# Designing a nanobody against an actinomycete Zn-ribbon-like protein

The target, a conserved and possibly RNA-binding protein from Actinomycetes with a Zn-ribbon-like motif: MGEADLAELLAFIPRWLAVVDAETPRQRAAELNELLTMSSSHPRLTDHADGGWHIHYRDDDLGLAGVVRAVVSVGTALHLTGRGMDRLSRCALAECGRAYGDFTRAGRQRYCSHACANRDAVRRFRARRAERSG

The starting binder, a 118-residue nanobody (VHH): QVQLQESGGGLVQAGGSLRLSCAASAASSRFDIMGWYRQAPGKERAAAAAAHSDGTTVAADSVKGRFTISRDNAKNTVYLQMNSLKPEDTAVYYCAALKIGFLLLDYWGQGTQVTVSS

Predicted starting complex, target first:
């Protein structure tokens, strides 16, 4: 990857984090729409030399950073509109805080992983024991 | 579970030097990008310098020639040598490690304060 590609990608990161950390669905949509607009990609129909029409969502001549921006922005939009605007959050385990997408059926995932959920459960159990002992 | 351990911040006089380091523990795979973002009071977090796993590096225009980033892929560790420090370099410096896929997987350190006195 070139230096210019790396610089563009790094500038994108804080903008994507604003989508993750949005406080309301309306704010999240606004932030994500800004990202989608900044991408030169939009859905369109195209064909190949080996046949068949398909949907394409990025410019053919994008550099690596442009491809990543389009994939991440469009992928997030598809996930949220298909599953719900609240299906993107930060892990509830304070020391983790990693961004995650909720792909569960119920849409009530609070941790980025089972490991984080288990770790937090152990912490809460220890806190209850400390309170009874104290 | 990935944890980023930062070290090397502190207070330094203008013109001085600091070296930041950040090691990623418990990682099962290499990160695409490791680097440093900084956030000065009242400002947005912005990239200071970063290194891609292929050896490509970048630094913000405001720190080019003064900050040098290096990366040890085998140790999942990134280093930032900061020379000729200025008061405007005062900020909390956050280590970042990124894996690029369908969704962006972002890992962040707790931040280390760098304060440059005049």
């Amino acid at each position: 990857m070139g230096e210019a590609d790396l610089a563009e990608l790094l500038a994108f990161i804080p903008r994507w984090l604003a989508v993750v950390d949005a406080e309301t669905p309306r704010q999240r949509a606004a932030e994500l729409n800004e990202l989608l607009t900044m991408s030169s990609s939009h859905p369109r129909l195209t064909d190949h030399a080996d046949g068949g029409w398909h949907i394409h969502y990025r410019d053919d001549d994008l550099g690596l950073a442009g491809v990543v921006r389009a994939v991440v922005s469009v992928g997030t939009a598809l996930h949220l509109t298909g599953r719900g605007m609240d299906r993107l959050s930060r892990c509830a385990l304070a020391e983790c805080g990693r961004a995650y997408g909720d792909f569960t059926r119920a849409g009530r995932q609070r941790y980025c992983s089972h490991a984080c959920a288990n770790r937090d459960a152990v912490r809460r159990f220890r806190a209850r024991r400390a309170e009874r002992s104290g | 579970q990935v944890q980023l351990q930062e070290s090397g911040g502190g207070l330094v006089q203008a013109g001085g030097s600091l070296r930041l380091s950040c090691a990623a523990s418990a990682a099962s795979s290499r990160f695409d990008i490791m680097g440093w973002y900084r956030q000065a009071p009242g400002k947005e977090r912005a990239a200071a310098a970063a290194a891609h796993s292929d050896g490509t590096t970048v630094a913000a225009d405001s720190v080019k020639g003064r900050f040098t980033i290096s990366r040890d892929n085998a140790k999942n560790t990134v280093y930032l040598q900061m020379n000729s420090l200025k008061p405007e370099d005062t900020a909390v410096y956050y280590c970042a490690a990124l894996k690029i896929g369908f969704l962006l997987l972002d890992y962040w350190g707790q931040g280390t304060q760098v304060t440059v006195s005049s």

The site centers on the target's N-terminal helix, where Leu6, Leu9, Leu10, Ile13, Trp16 and Leu17 form a hydrophobic strip. The binder's CDR2 loop covers one end, its framework and CDR1 lie along the middle, and CDR3 extends to the target's Arg90 and Arg98. Numbering is sequential along each chain and follows no antibody scheme.

All structures and binding effects here are computed, not measured.

## 1. F102G and L104G

Problem: In CDR3, Phe102 rests on the target's Gly75, and Leu104 on its Ile13 and Trp16. Does changing both to glycine tighten or loosen the modelled complex?

Solution: It loosens the modelled complex, so the starting design stays. Gly102 has no lasting contact, Gly104 only grazes the target's Trp16, and binder Leu98 loses target Ile13. Less buried hydrophobic surface and a floppier loop could both contribute.

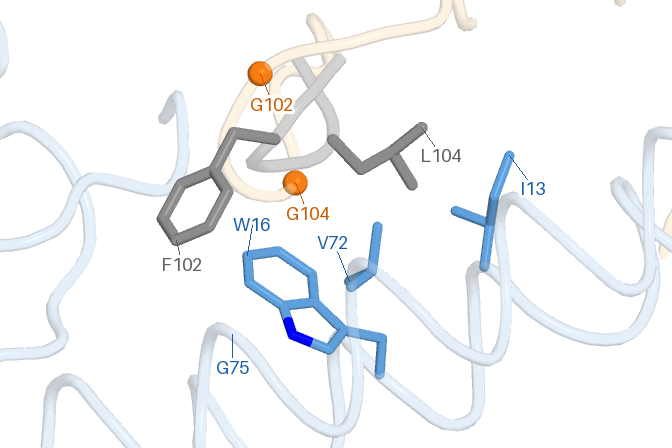
L104G and F102G are shown near target Ile13, Trp16, Val72 and Gly75, with old side chains gray, new ones orange and target residues blue. Dashes in these pictures mark polar contacts in a single prediction; only those that persist from model to model count as bonds in the text.

## 2. L104W

Problem: Leu104, against the target's Ile13 and Trp16, becomes tryptophan. Is that a help, a hindrance or neither for predicted binding?

Solution: A predicted hindrance, and leucine stays. The variant cannot be placed reliably on the target, so its contacts are unknown. The double ring may be too bulky here.

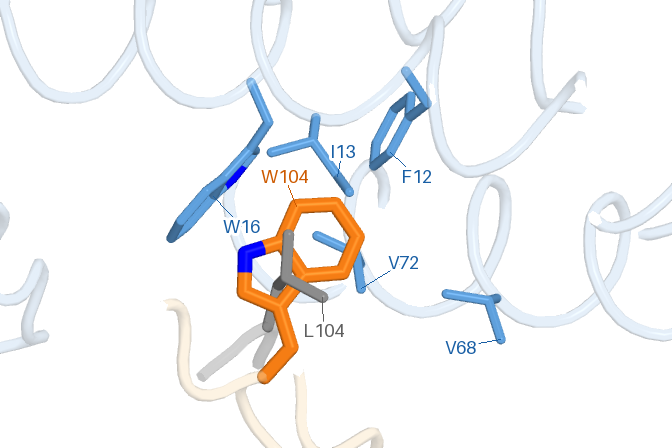
L104W is shown with target Phe12, Ile13, Trp16, Val68 and Val72.

## 3. T56Q and G101A

Problem: Thr56 in CDR2 lies against the target's first three residues and hydrogen-bonds to its Met1 backbone. Gly101 in CDR3 brushes target Val72. With glutamine and alanine there, is the variant predicted to bind more poorly than the best design so far?

Solution: Yes, it is predicted to be a far poorer binder and is dropped. No dependable structure emerges. A longer side chain might spoil the hydrogen bond, or alanine might restrict the loop.

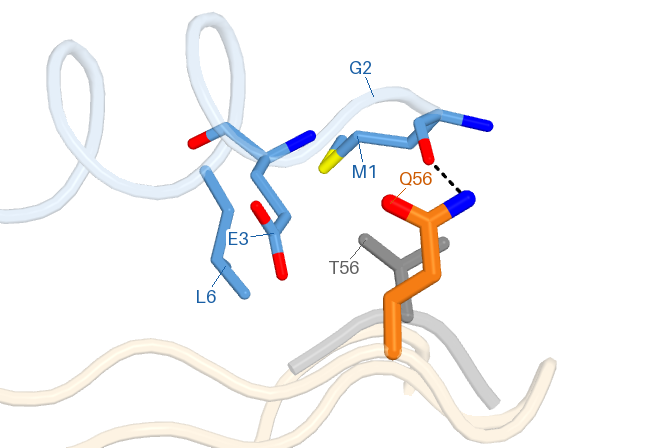
T56Q is shown beside target Met1, Gly2, Glu3 and Leu6.

## 4. V58Y and F102L

Problem: Val58 in CDR2, touching the target's Glu3, Leu6 and Ala7, becomes tyrosine. Phe102, on target Gly75, becomes leucine. Should we worry about binding?

Solution: No, binding is predicted to improve, and both mutations are kept. Tyr58 covers the target's Leu6 and Ala7 and reaches its Leu10, while Leu102 only skims target Val71. The ring's wider coverage of the helix is a plausible cause, though this pair does not isolate it.

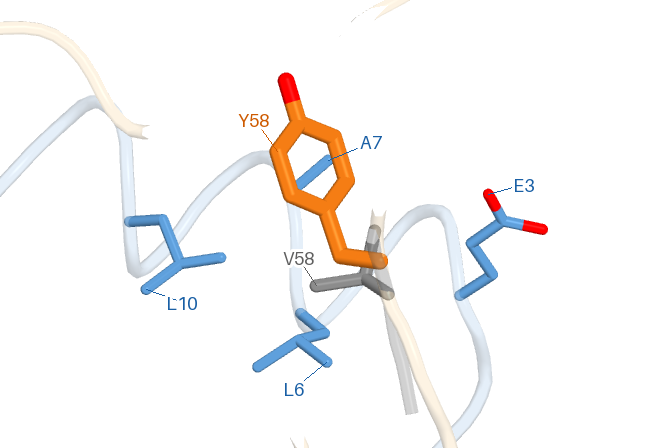
V58Y is shown with target Glu3, Leu6, Ala7 and Leu10.

## 5. T57W and Y58Q

Problem: Thr57 in CDR2, which grazes the target's Glu3 and Leu6, becomes tryptophan. Tyr58, on target Leu6, Ala7 and Leu10, becomes glutamine. Is binding lost in the model?

Solution: Yes, predicted binding declines sharply, and neither mutation is kept. There is no trustworthy pose to inspect. Polar glutamine may suit the leucines poorly, but the bulky tryptophan could also be responsible.

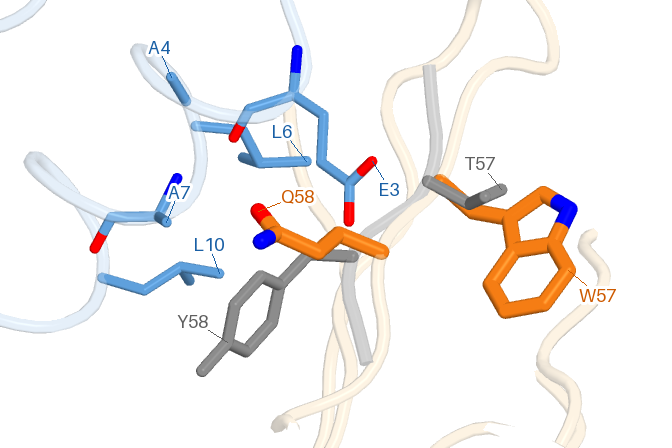
Y58Q and T57W are laid onto the earlier design's pose beside target Glu3, Ala4, Leu6, Ala7 and Leu10.

## 6. I100Y and L103F

Problem: In CDR3, Ile100 touches the target's Leu9, while Leu103 has no steady partner. With tyrosine and phenylalanine in their places, is predicted binding stronger or weaker?

Solution: Stronger in the model, and both carry forward. Tyr100 contacts target Leu9 and Val68. The binder's Phe103 settles among the target's Trp16, Thr76, His79, Leu88, Gly101 and Phe103. Filling this partly aromatic pocket probably helps, although Tyr100 may share the credit.

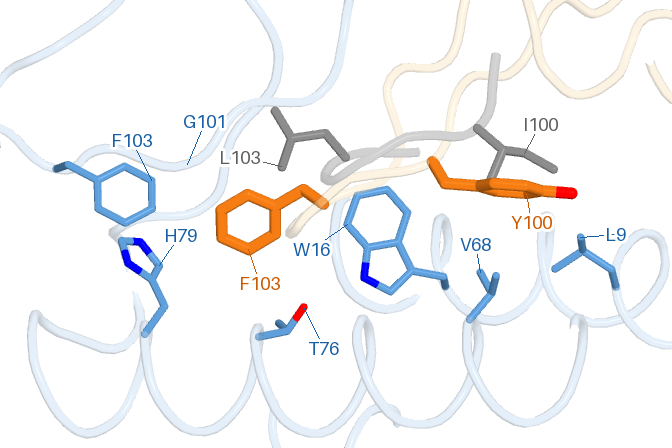
L103F and I100Y are shown with target Leu9, Trp16, Val68, Thr76, His79, Gly101 and Phe103.

## 7. L104W and D106W

Problem: Leu104 now touches the target's Phe12, Ile13, Trp16 and Val72. Asp106, also in CDR3, forms a salt bridge with target Arg90 and a hydrogen bond to the target's Ala99 backbone. Does tryptophan at both positions tighten or loosen the modelled complex?

Solution: The modelled complex loosens, and the pair is discarded. Trp104 shifts to target Leu9 and Val68, while Trp106 lies on target Ile13 and Leu17 with neither polar link. Crowding and the lost charge pairing are both likely costs.

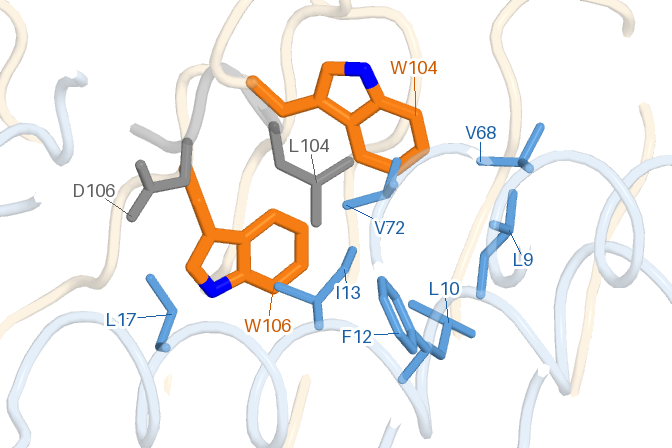
L104W and D106W are shown with target residues including Leu9, Ile13, Leu17 and Val68.

## 8. D54M

Problem: Asp54 in CDR2 hydrogen-bonds to the target's Met1 backbone. Is methionine there a help, a hindrance or neither?

Solution: Neither, really: predicted binding is about the same, and aspartate stays. Met54 finds no stable contact, while binder Tyr37 picks up target Ile13. The hydrogen bond seems to be worth little, perhaps because water competes for it at the chain's end.

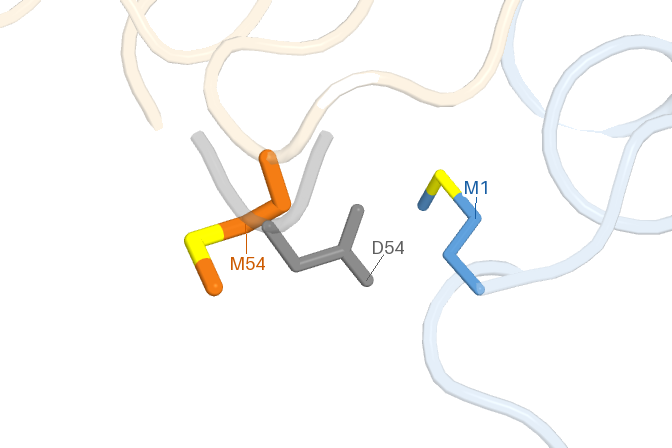
D54M is shown beside target Met1.

## 9. H52K

Problem: His52 in CDR2 sits against the target's Met1 and Leu6. Is a lysine variant expected to be a poorer binder than the best design so far?

Solution: Yes, it is predicted to be poorer, so histidine remains. Lys52 retains only target Leu6. Binder Asp54 loses its hydrogen bond, and binder Thr56 its packing against target Met1 and Leu6. The compact ring may organize this corner better than a flexible, charged chain.

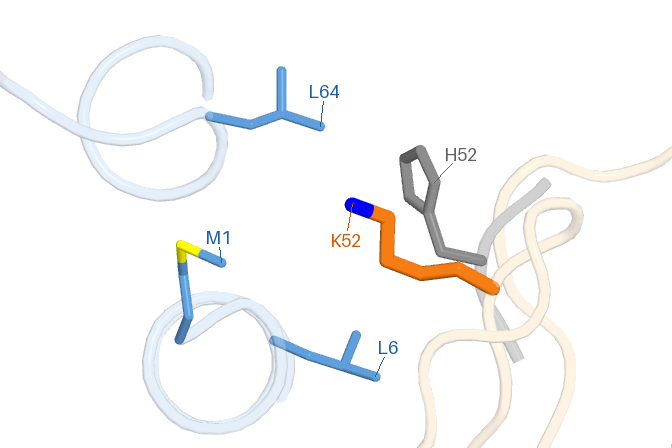
H52K is shown with target Met1, Leu6 and Leu64.

## 10. L102F

Problem: Leu102, now touching the target's Phe103, returns to phenylalanine. Is there reason to fear for binding?

Solution: No, predicted binding is essentially unchanged, and leucine stays. Phe102 touches the target's Gly75 and Phe103, while the binder's Phe103 loses target Leu88. Either hydrophobic residue seems acceptable, which suggests that V58Y drove the gain in variant 4.

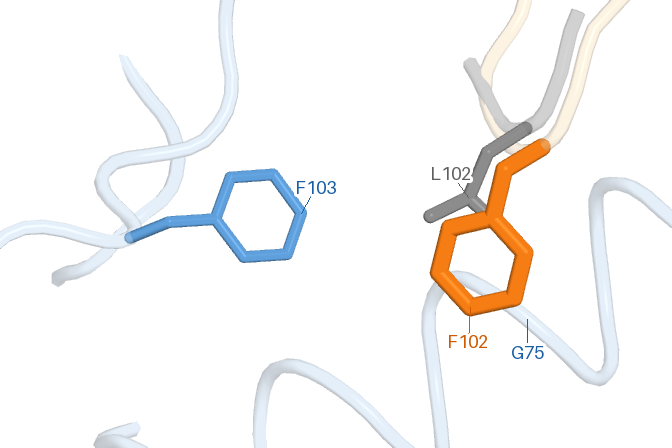
L102F is shown with target Gly75 and Phe103.

## 11. A59H and D106Y

Problem: Ala59 in CDR2, just reaching the target's Glu3, becomes histidine. Asp106, linked to target Arg90 and Ala99, becomes tyrosine. Does the model show a loss of binding?

Solution: Yes, predicted binding declines, and both are set aside. His59 makes a backbone hydrogen bond with target Glu3, and Tyr106 touches target Leu17 and hydrogen-bonds to target Arg90. These may not repay the lost salt bridge and reduced packing by binder Tyr37 and Trp108.

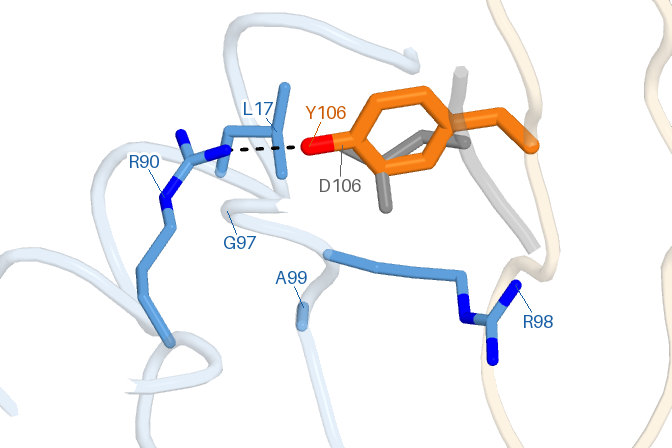
D106Y is shown with target Leu17, Arg90, Gly97, Arg98 and Ala99.

## 12. L98F

Problem: Leu98, at the base of CDR3, rests on the target's Ile13. Which word fits predicted binding with phenylalanine there, stronger or weaker?

Solution: Stronger, by the prediction, and this becomes the best design so far. Phe98 still touches only target Ile13, so the contacts do not explain the gain. The ring may simply fill the space more snugly.

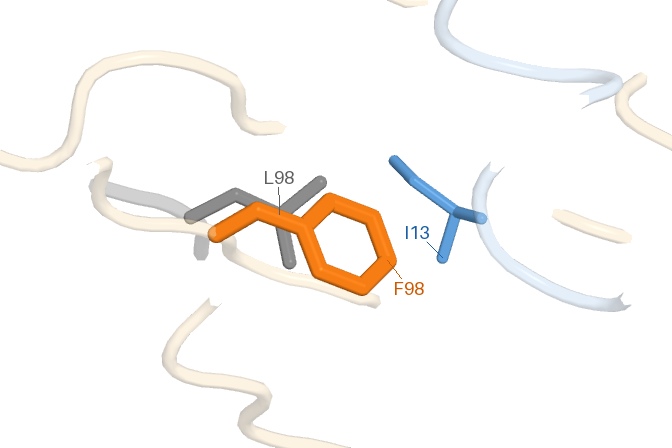
L98F is shown beside target Ile13.

## 13. L104V

Problem: Leu104, against the target's Ile13 and Trp16, shortens to valine. Does the modelled complex tighten or loosen?

Solution: It tightens in the model, and valine is kept. Val104 holds both partners and adds target Val72. Binder Leu102 gains target Gly75, though binder Phe103 loses target Leu88. Given the glycine and tryptophan variants, a compact hydrophobic side chain appears to seat the loop best.

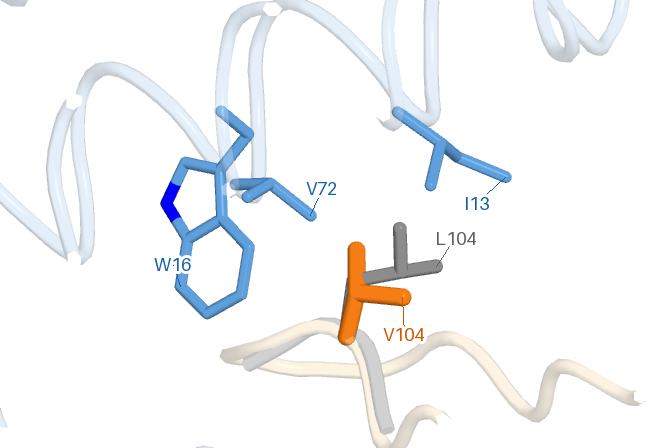
L104V is shown with target Ile13, Trp16 and Val72.

## 14. T57L and L105K

Problem: Thr57, in glancing contact with the target's Glu3 and Leu6, becomes leucine. Leu105 in CDR3, lying against target Arg98, becomes lysine. What is the verdict: help, hindrance or neither?

Solution: A large hindrance to predicted binding, so neither is kept. The complex is too uncertain to read contacts from. Lysine may be repelled by the target's Arg98, but replacing binder Thr57 could also disturb CDR2.

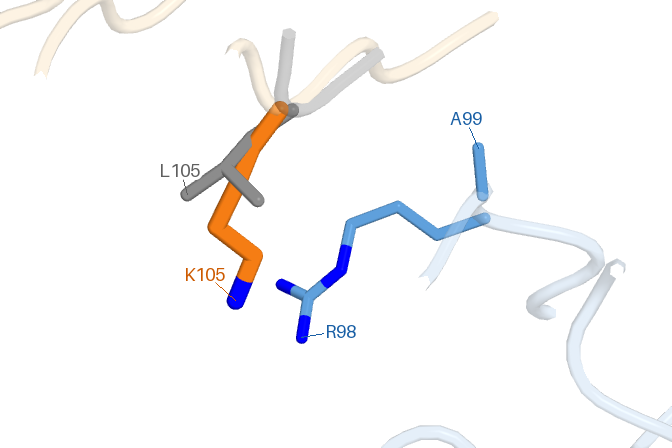
L105K is laid onto the earlier design's pose near target Arg98 and Ala99.

## 15. I33M and L105F

Problem: Ile33 in CDR1, on the target's Leu6 and Leu9, becomes methionine. Leu105, on target Arg98, becomes phenylalanine. Is this a poorer binder in the model than the best design so far?

Solution: Yes, far poorer by prediction, and it is dropped. Met33 keeps target Leu6 but trades the target's Leu9 for its Leu10. Phe105 leaves target Arg98 and scarcely reaches target Ala99. Both positions may depend on shape as well as hydrophobicity, though their effects cannot be separated.

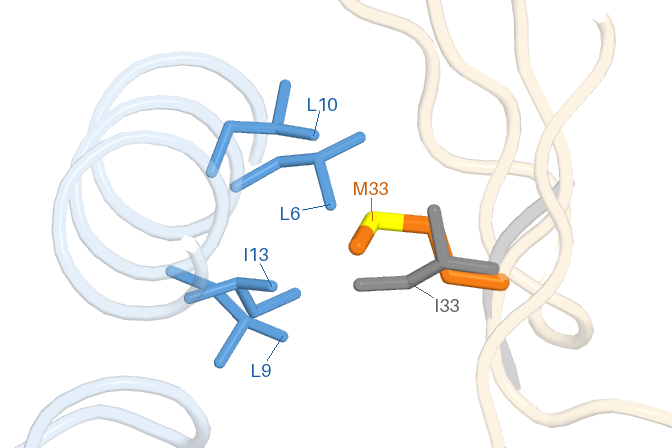
I33M is shown with target Leu6, Leu9, Leu10 and Ile13.

## 16. D54S and Y58L

Problem: Asp54, bonded to the target's Met1 backbone, becomes serine. Tyr58, covering target Glu3, Leu6, Ala7 and Leu10, becomes leucine. Should we worry that binding will suffer?

Solution: No, predicted binding holds about level, and the best design so far stands. Ser54 touches target Met1, and Leu58 keeps every partner except target Leu10. Binder Tyr37 loses its hold on target Leu10 and Pro14, perhaps offset by added contacts from binder Thr56 and Phe103. Leucine seems a workable hydrophobic substitute here.

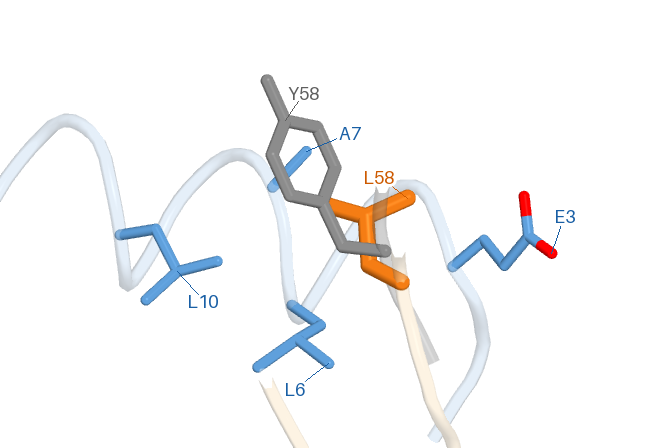
Y58L is shown with target Glu3, Leu6, Ala7 and Leu10.

## 17. L102D and D106N

Problem: Leu102, on the target's Gly75, becomes aspartate. Asp106, which touches target Leu17 and bonds to target Arg90 and Ala99, becomes asparagine. Is predicted binding lost?

Solution: Yes, predicted binding falls steeply, and both are rejected. Asp102 has no steady partner, Asn106 only brushes the target's Trp16, Arg98 and Ala99, and binder Leu105 loses target Arg98. Adding charge at a hydrophobic contact and removing it from a salt bridge could each be costly.

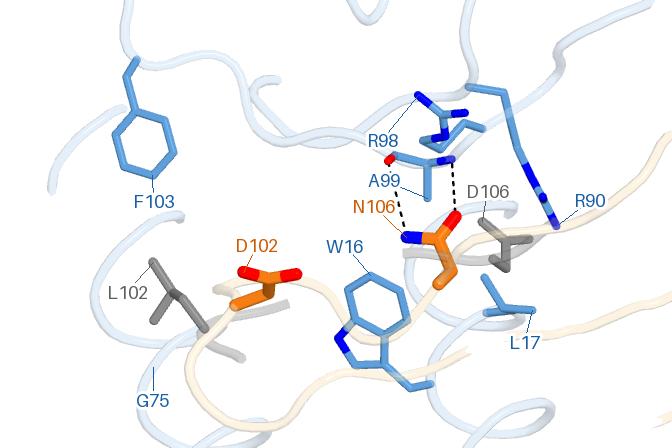
D106N and L102D are shown with target residues including Leu17, Gly75, Arg90, Arg98 and Ala99.

## 18. S29F

Problem: Ser29 in CDR1 has no lasting contact with the target. Does phenylalanine make predicted binding stronger or weaker?

Solution: Neither; the two are predicted to be about equal, and serine stays. Phe29 also finds no partner, probably because it lies outside the interface.

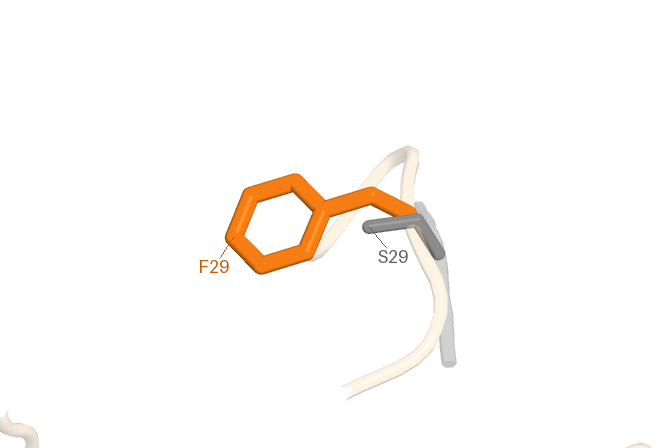
S29F is shown with no target residue close enough to draw.

## What this target wants from a binder

The best design overall is variant 13: QVQLQESGGGLVQAGGSLRLSCAASAASSRFDIMGWYRQAPGKERAAAAAAHSDGTTYAADSVKGRFTISRDNAKNTVYLQMNSLKPEDTAVYYCAAFKYGLFVLDYWGQGTQVTVSS

It carries V58Y, L98F, I100Y, F102L, L103F and L104V. It is predicted to bind far better than the starting design, and its interface is modelled with confidence.

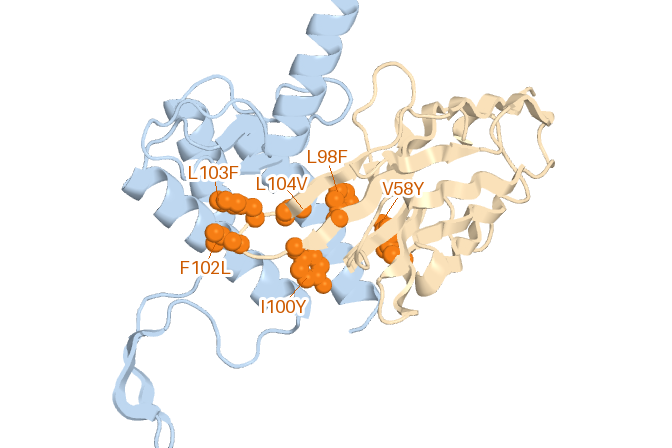
The whole final complex is shown with the target pale blue, the binder pale orange and side chains that differ from the start as orange spheres.

The predictions favor close hydrophobic coverage of the target's first helix. The binder's Ile33, Tyr37, Ala47, Ala50, Tyr58 and Tyr100 cover the target's Leu6, Leu9 and Leu10, and an aromatic ring at binder position 98 meets target Ile13. Leucine also appears acceptable at binder position 58. The binder's His52 and Thr56 hold the target's N-terminus, while binder positions 29 and 54 tolerate the changes tried.

Further along CDR3, the predictions favor leucine or phenylalanine at 102, phenylalanine at 103 in the pocket by the target's Trp16 and His79, and a compact valine at 104. They also favor keeping binder Leu105 against target Arg98 and a negatively charged Asp106 opposite target Arg90.

The predictions argue directly against tryptophan at binder position 104 and lysine at 52. Less certainly, they discourage glycine at 102 and 104, charge at 102 or 105, glutamine at 56 or 58, and replacing the binder's Ile33, Thr57, Leu105 or Asp106. These cautions, like the preferences at 58, 100 and 103, rest on paired mutations whose individual effects remain unresolved.